The target is the Tetracyclin repressor-like C-terminal group 31 domain-containing protein from Actinomycetes.

Target sequence: MTLARFAILVEAAIRPPLRRKLAEAAADVRAWGTGLMRAAGSADPERDVRYLGNQVEALTLHQLAYPDPDFDPGPSLAALVNALCEKRARW

Starting binder, a nanobody: EVQLQASGGGLVQAGGSLRLSCAASRSIASAIAAGWYRQAPGKQRELVASIFSDGGTIYPDSVKGRFAISRDNAENTVYLQMNSLKPEDTAVYYCNTFSQTFRLFWGQGTQVTVSS

Here is the predicted structure of the unmutated complex.
Amino acid sequence: MTLARFAILVEAAIRPPLRRKLAEAAADVRAWGTGLMRAAGSADPERDVRYLGNQVEALTLHQLAYPDPDFDPGPSLAALVNALCEKRARW
Amino acid sequence: EVQLQASGGGLVQAGGSLRLSCAASRSIASAIAAGWYRQAPGKQRELVASIFSDGGTIYPDSVKGRFAISRDNAENTVYLQMNSLKPEDTAVYYCNTFSQTFRLFWGQGTQVTVSS
Repeated sequence: MTLARFAILVEAAIRPPLRRKLAEAAADVRAWGTGLMRAAGSADPERDVRYLGNQVEALTLHQLAYPDPDFDPGPSLAALVNALCEKRARW
Repeated sequence: EVQLQASGGGLVQAGGSLRLSCAASRSIASAIAAGWYRQAPGKQRELVASIFSDGGTIYPDSVKGRFAISRDNAENTVYLQMNSLKPEDTAVYYCNTFSQTFRLFWGQGTQVTVSS
């Protein structure tokens, strides 16, 4: 699944109909993540959820390329959420 | 694939309590997050509570102090304890999980109605 997902994402970058279909499928995940960012105190939840999404994709690719049996993405994502919301509070 | 079944909704008077349950068809011990969202008629779906694999929780200010999310990994169930209910808590409540493969799964909703 995960490897196939990255192959599909590369294909979508060069094929507009596939790109549109993937964007529609991701909208639910984005709305979900935006709700998390809003509740965590983000000043711009829609921008911040994009940073979170980029981190998720990077973690996925890294785990695919360099499998770690101790893979535990939760703390890394929590730290990112914390940094994004605390940054706004410090200004 | 994870199937989620939410239950425990109903009619309750303001000031009352309800406990929602979300039973998962597979283990949720490794899920990055589990949570509850709600949607009132004519409104957008909003986060009510989320719990992470490390036990950390997030609540919006509107429910903080009144609602408590918990997880029972042995029973593959996520709970939402709702206390001091208000009419504005009236909504359909949906549970979800976010898996370690970064997939989102939603349950069917359960109606909560709080009368004044």

Structures and outcomes here are all computed, not measured: the effects described are likely, but they are unverified predictions from a structural model. Residues are numbered sequentially along each chain as shown.

Q: Does the S50N variant show enhanced predicted affinity over the running best, which at this point is the starting design?

A: No, the predicted affinity is comparable, and the running best stays as it is. S50 sits in CDR2, one of the binder's three variable loops, where it only grazes the target's L36. N50 reaches L36 properly. Nearby, the binder's F52 gains A78, S53 gains a hydrogen bond to D72 and D54 gains P75. Why these additions bring no predicted benefit is not clear from the contacts.

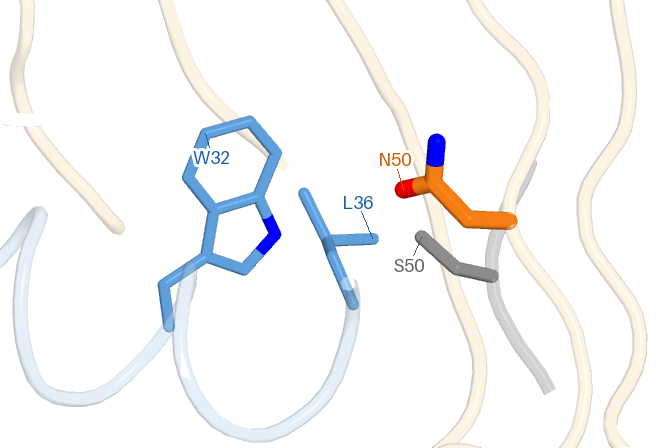
Close-up of S50N, with the old side chain in gray, the new one in orange and the target's W32 and L36 in blue. Here and below, any dashes link polar atoms that lie close in one sampled model; the text counts only contacts that most of the models share.

Q: Would D54N be a step backward for this binder?

A: No, it is predicted to be more like standing still, so D54 stays. This CDR2 residue has no steady contact with the target, and N54 does little more than brush the target's A78. The binder's I58 also picks up L36. The replacement removes a negative charge, but at a position that hardly meets the target, which probably explains the small effect.

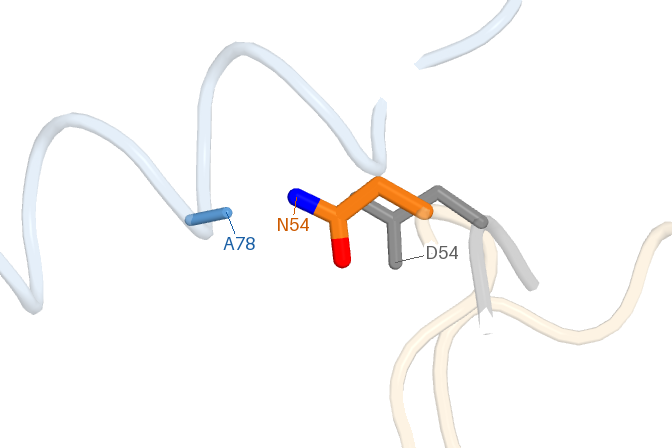
Close-up of D54N, with the target's A78.

Q: How would binding to the target shift if the binder took on I32F + I58W + L104W?

A: It would likely weaken by a large margin, and none of the three is kept. In the running best, I32 in CDR1 lies against the target's P73, G74 and L77. I58 in CDR2 covers A39 and A40, and L104 in CDR3 meets D28, V29 and W32. With all three replaced, the model no longer settles on a reliable placement, so there are no new contacts to interpret. Three bulkier aromatic side chains may be too much to fit at once, but the variant cannot show which one does the harm.

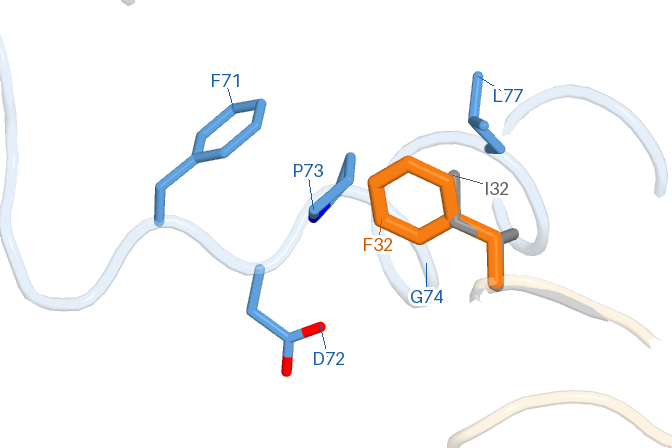
Close-up of I32F, with the variant laid onto the earlier design's pose and the target's F71, D72, P73, G74 and L77.

Q: Does the A33T + G56L + S99T variant show enhanced predicted affinity over the running best?

A: Yes, it is predicted to be enhanced, and all three replacements are carried forward. The clearest new contact is in CDR2: G56 has no side chain and no steady contact, while L56 lies against the target's A78 and N82. T33 in CDR1 still only grazes W32, as A33 does, and position 99 in CDR3 has no steady contact before or after. Elsewhere, F52 gains L77 and A78, and I58 gains L36. An added hydrophobic side chain beside A78 plausibly helps, though the three arrive together and the credit cannot be divided.

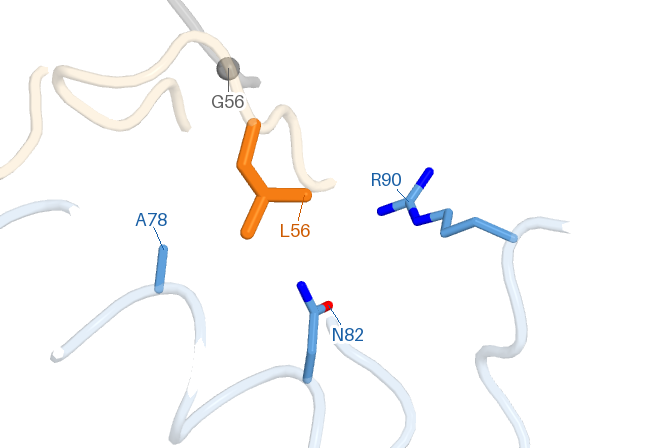
Close-up of G56L, with the target's A78, N82 and R90.

Q: Would S30T be a step backward for this binder?

A: No, the prediction is again more like standing still, and S30 remains. Neither S30 nor T30, in CDR1, has a steady contact with the target. Around them, the binder's Q100 gains a hydrogen bond to D72 while F52 loses L77. The replacement is small and lies away from the target, which fits the lack of a predicted effect.

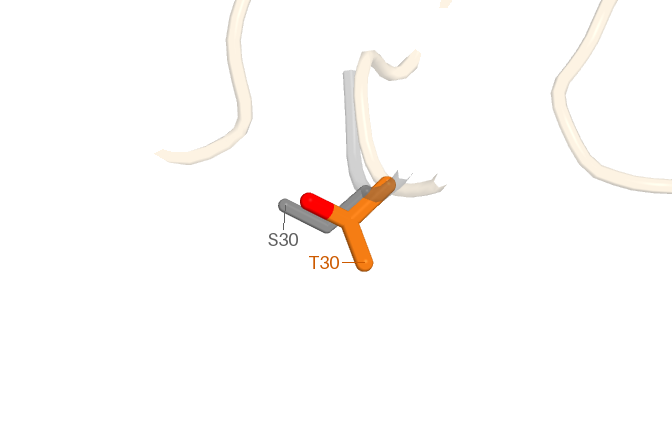
Close-up of S30T, where no target residue is close enough to be drawn.

Q: How would binding to the target shift if the binder took on S53D + F98L + Q100D?

A: It would likely weaken, and by a lot, so the running best is unchanged. S53 in CDR2 brushes the target's D72, G74 and P75. In CDR3, F98 lies against W32, while the side chain of Q100 hydrogen-bonds to the backbone of F71 and also touches P73. The model finds no dependable arrangement for the replacements. Placing a negative charge at 53, near the target's own acidic D72, may be part of the trouble, but the three effects cannot be separated.

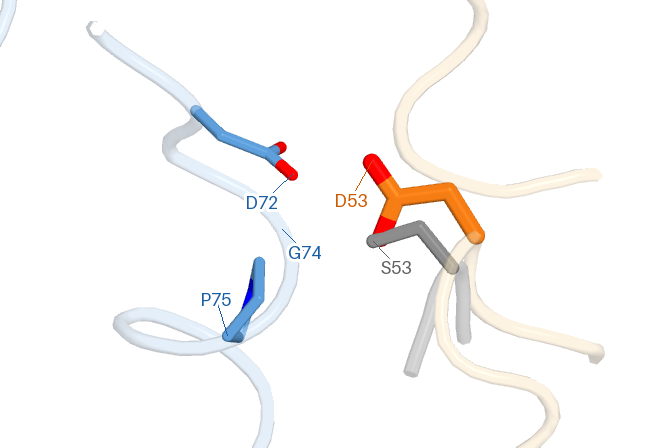
Close-up of S53D, with the target's D72, G74 and P75.

Q: Does the F52K variant show enhanced predicted affinity over the running best?

A: No, it is predicted to be greatly diminished, and F52 is retained. In CDR2, F52 covers the target's L36, L77 and A78. K52 instead turns to W91, touching it and hydrogen-bonding to its backbone. The binder's T33 and I58 also move onto W91, and Y37 gains a hydrogen bond to W32, but I32 loses P73 and L77, and L56 loses A78. This is a single replacement, so the predicted loss belongs to it: a charged lysine is probably a poor match for such a hydrophobic patch.

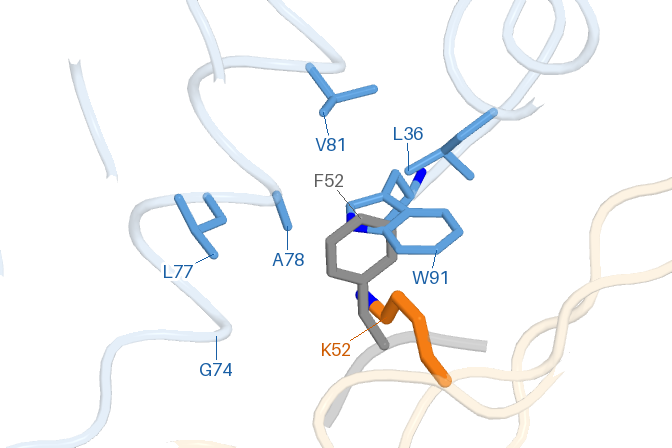
Close-up of F52K, with the target's L36, G74, L77, A78, V81 and W91.

Q: Would L104T be a step backward for this binder?

A: No, it is predicted to be a large step forward, and T104 joins the running best. L104 in CDR3 touches the target's D28, V29 and W32. T104 keeps only D28, but its backbone now hydrogen-bonds to that residue. T33 gains a hydrogen bond and packing with W32, and F52 reaches W32 too. In exchange, Y37 gives up its hydrogen bond to the backbone of W32 and its packing there, and F102 loses T60. A smaller, more polar side chain probably suits the spot beside acidic D28 better than leucine does.

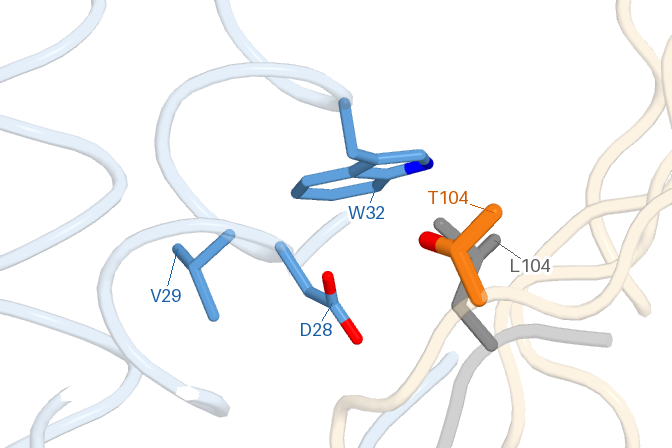
Close-up of L104T, with the target's D28, V29 and W32.

Q: How would binding to the target shift if the binder took on F98A?

A: It would likely weaken greatly, so F98 stays. This CDR3 phenylalanine lies against the target's V29 and W32, and A98 keeps only W32. S53 gains a hydrogen bond to D72, D54 gains P75 and T104 gains W32, while I32 loses L77, F52 loses W32 and F102 loses F71. As the only replacement, it ties the predicted loss to position 98, probably because alanine is too small to stand in for the aromatic ring.

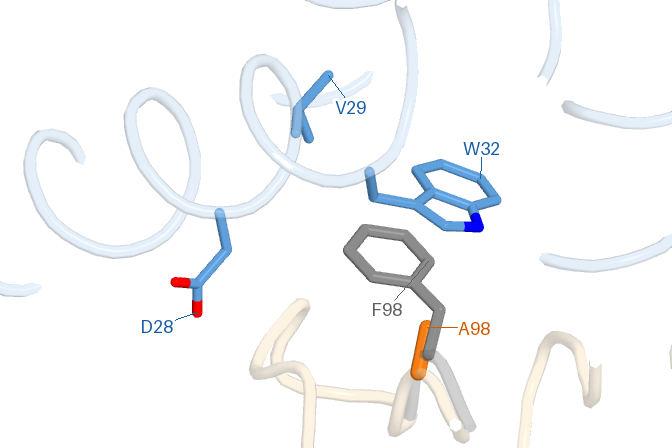
Close-up of F98A, with the target's D28, V29 and W32.

Q: Does the T33V + L56I + F102Y variant show enhanced predicted affinity over the running best?

A: No, it is predicted to be much diminished, and none of it is adopted. V33 in CDR1 still touches the target's W32 but loses T33's hydrogen bond to it. I56 in CDR2 keeps A78, as L56 does. In CDR3, F102 sits among V56, L59, F71 and P73, whereas Y102 meets R5, V29, G53, V56 and E57, and the whole binder shifts on the target. Y37 regains W32 and S53 gains a hydrogen bond to D72, but I32 loses G74, L47 loses G35 and F52 loses W32. Tyrosine's added polar group may fit poorly in F102's largely hydrophobic surroundings, though the variant does not isolate it.

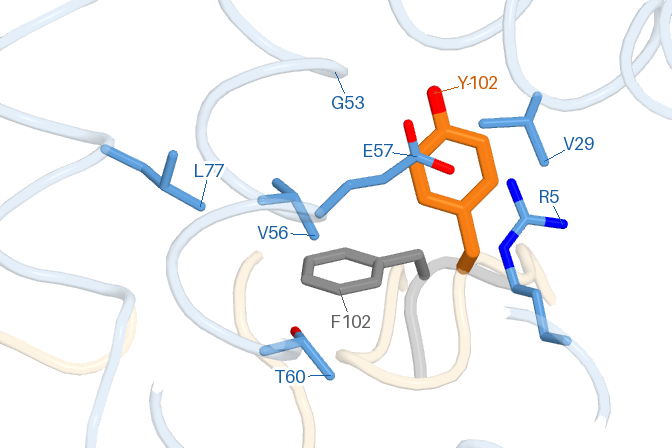
Close-up of F102Y, with the target's R5, V29, G53, V56, E57, T60 and L77.

Q: Would F52I be a step backward for this binder?

A: Yes, predicted binding worsens plainly, and F52 is kept. In the running best, this CDR2 residue now spans the target's W32, L36, L77, A78 and V81. I52 holds only L36 and A78. I32 also loses P73, L56 loses A78 and F102 loses F71. Isoleucine is hydrophobic too, so the likely shortfall is its smaller size and missing aromatic ring.

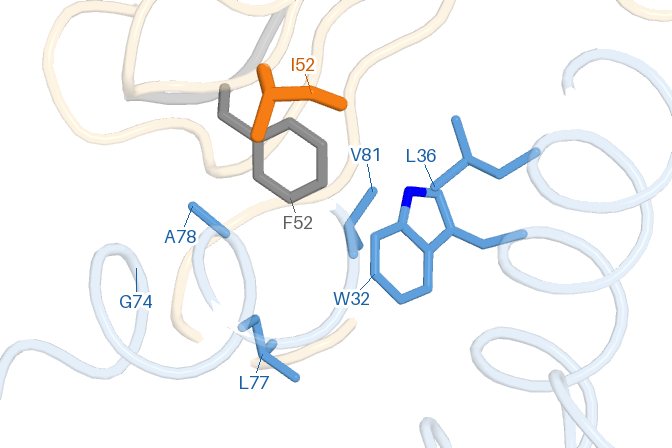
Close-up of F52I, with the target's W32, L36, G74, L77, A78 and V81.

Q: How would binding to the target shift if the binder took on S50W + F98L + T104W?

A: It would likely weaken severely, and the running best stands. S50 in CDR2 grazes the target's L36. In CDR3, F98 covers V29 and W32, while T104 touches D28 and hydrogen-bonds to it through its backbone. After the replacements, the predicted placement is too uncertain to read. Two large tryptophans may crowd the interface, but nothing here separates their effect from the loss of F98.

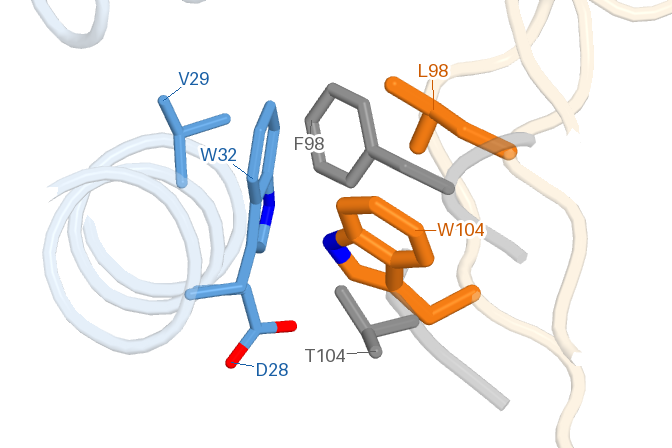
Close-up of T104W and F98L, with the target's D28, V29 and W32.

Q: Does the F52I + F98M + Q100H variant show enhanced predicted affinity over the running best?

A: No, it is predicted to be plainly diminished, and nothing carries over. I52 in CDR2 keeps the target's A78 and V81 but loses W32, L36 and L77. In CDR3, M98 holds on to V29 and W32, while H100 keeps P73 without Q100's hydrogen bond to the backbone of F71. L56 gains V81 and F102 gains V29, but T33 loses its hydrogen bond to W32. F52I is also predicted to weaken binding on its own, so it may account for part of this; the other two shares are unknown.

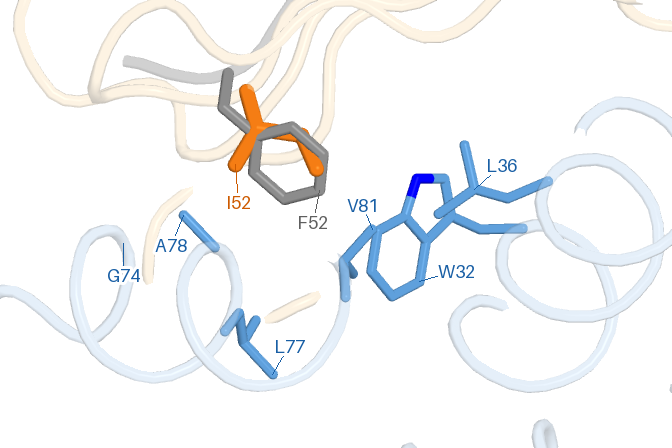
Close-up of F52I, with the target's W32, L36, G74, L77, A78 and V81.

Q: Would I32L + S50V + F52L be a step backward for this binder?

A: Yes, predicted binding worsens by a large margin, and all three are dropped. I32 in CDR1 touches the target's W32, P73, G74 and L77, but L32 keeps only P73. In CDR2, V50 gains firmer contact with L36, while L52 keeps A78 and V81 and loses W32, L36 and L77. L56 also loses A78, and R103 loses A25. The loss of the aromatic ring at 52 is a likely contributor, though not one this variant isolates.

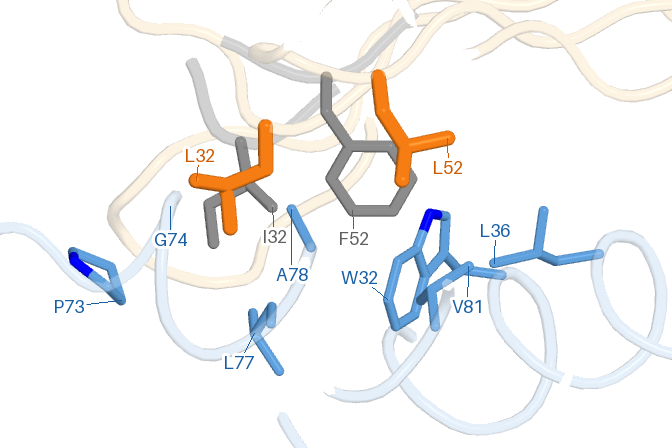
Close-up of F52L and I32L, with the target's W32, L36, P73, G74, L77, A78 and V81.

Q: How would binding to the target shift if the binder took on I58N?

A: It would probably weaken sharply, so I58 remains. This CDR2 side chain lies against the target's L36, A39 and A40. With N58, the model offers no trustworthy placement, and the new contacts cannot be described. The replacement acts alone, and a polar asparagine is probably ill suited to that hydrophobic surface.

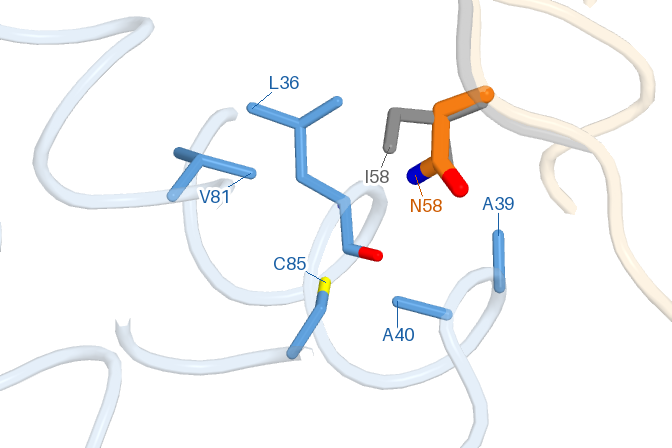
Close-up of I58N, with the variant laid onto the earlier design's pose and the target's L36, A39, A40, V81 and C85.

Q: Does the S50A + F98W + F102L variant show enhanced predicted affinity over the running best?

A: No, it is predicted to be far weaker, and the running best is unchanged. A50 in CDR2 grazes the target's L36 just as S50 does. In CDR3, W98 keeps V29 and W32 and adds L52, V56 and L77, while L102 keeps V56, F71 and P73 but loses L59. T104 gains packing and a hydrogen bond with W32, whereas T33 loses both and I32 loses P73. Tryptophan's extra bulk may disturb its neighbors, but the contacts do not settle the cause.

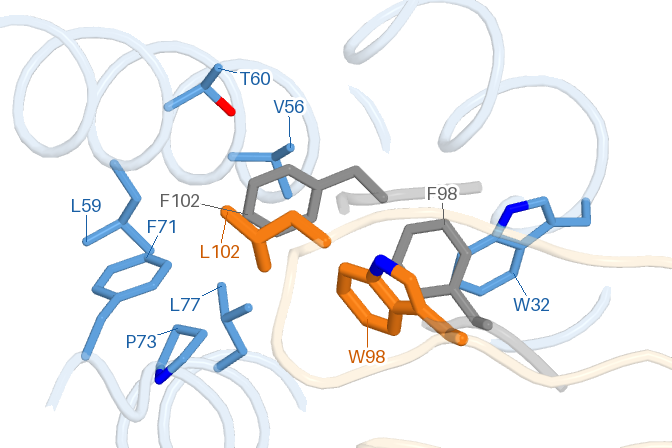
Close-up of F102L and F98W, with the target's W32, V56, L59, T60, F71, P73 and L77.

Q: Would F52Y + S53E + Y59N be a step backward for this binder?

A: Yes, predicted binding worsens greatly, and none is taken up. All three sit in CDR2: F52 spans the target's W32, L36, L77, A78 and V81, S53 brushes D72, G74 and P75, and Y59 grazes A39. The model cannot place the variant with confidence. A negative charge at 53, close to D72, may be unfavorable, but the blame cannot be assigned among the three.

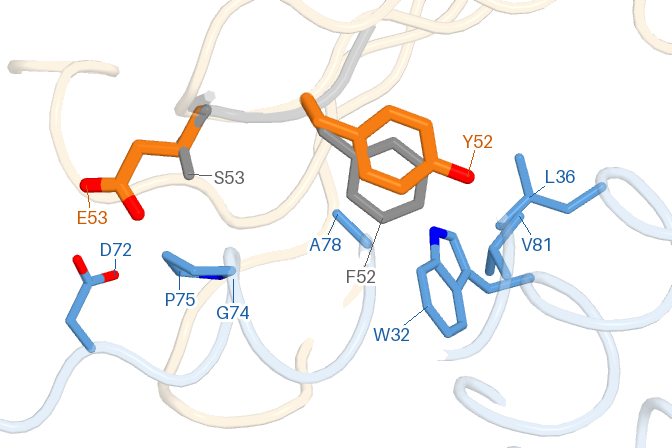
Close-up of F52Y and S53E, with the variant laid onto the earlier design's pose and the target's W32, L36, D72, G74, P75, A78 and V81.

Q: How would binding to the target shift if the binder took on S50R + S53T + L56G?

A: It would likely weaken by a wide margin, and the running best holds. In CDR2, S50 grazes the target's L36, S53 brushes D72, G74 and P75, and L56 lies against A78. No reliable placement emerges for the replacements. L56G strips away a hydrophobic side chain, which may contribute, but it cannot be told apart from the other two.

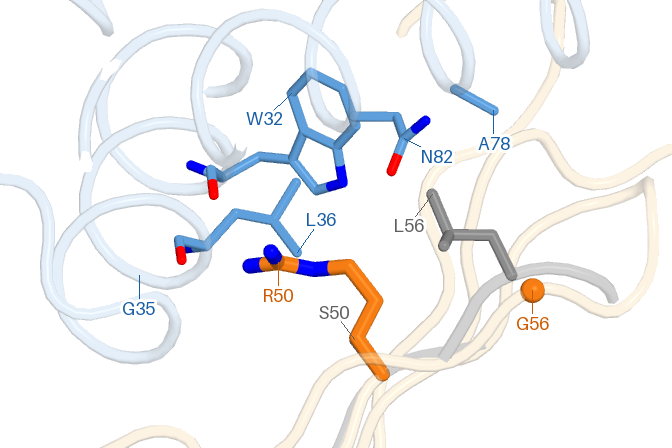
Close-up of S50R and L56G, with the variant laid onto the earlier design's pose and the target's W32, G35, L36, A78 and N82.

Q: Which design stands at the end?

A: It is the starting binder with A33T + G56L + S99T + L104T, predicted to bind far better than the start.

Final binder: EVQLQASGGGLVQAGGSLRLSCAASRSIASAITAGWYRQAPGKQRELVASIFSDGLTIYPDSVKGRFAISRDNAENTVYLQMNSLKPEDTAVYYCNTFTQTFRTFWGQGTQVTVSS

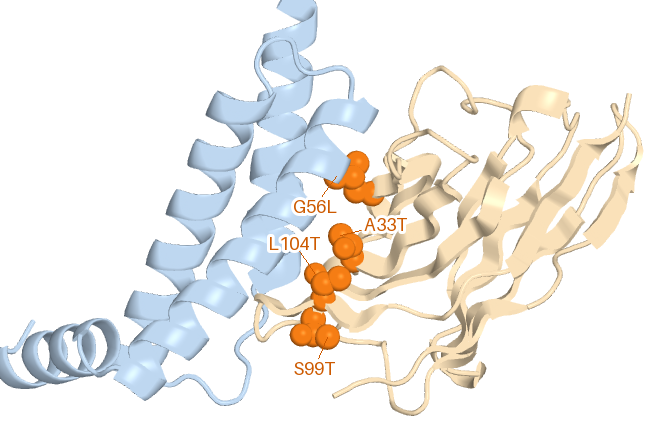
The whole final complex, with the target in pale blue, the binder in pale orange and the side chains that differ from the start as orange spheres.

Q: What does this target want from a binder?

A: The predictions favor a hydrophobic CDR2 and CDR3 surface set against the target's helices. The firmest lessons come from single replacements. Position 52 favors phenylalanine, facing W32, L36, L77, A78 and V81: lysine and isoleucine each weaken predicted binding alone. Position 98 favors phenylalanine against V29 and W32, since alanine alone is costly. Position 58 favors isoleucine over asparagine beside L36, A39 and A40. Position 104, next to D28, favors threonine over leucine.

Other lessons are less certain because the replacements came in groups. Leucine at 56, near A78, belongs to a favorable group, as does threonine at 33, near W32. I32, Q100 and F102 are best left alone, since every group that changes them is predicted to do worse. The same is true of S53, where adding a negative charge near D72 looks especially doubtful. Tryptophan at 58, 98 or 104 appears only in groups that fare badly. S30T, S50N and D54N make little predicted difference, so those changes offer little leverage, though larger side chains at 50 appear only in weaker groups. R103, which forms a salt bridge with D28 in the final model, is never varied; keeping it is sensible, but untested even by prediction.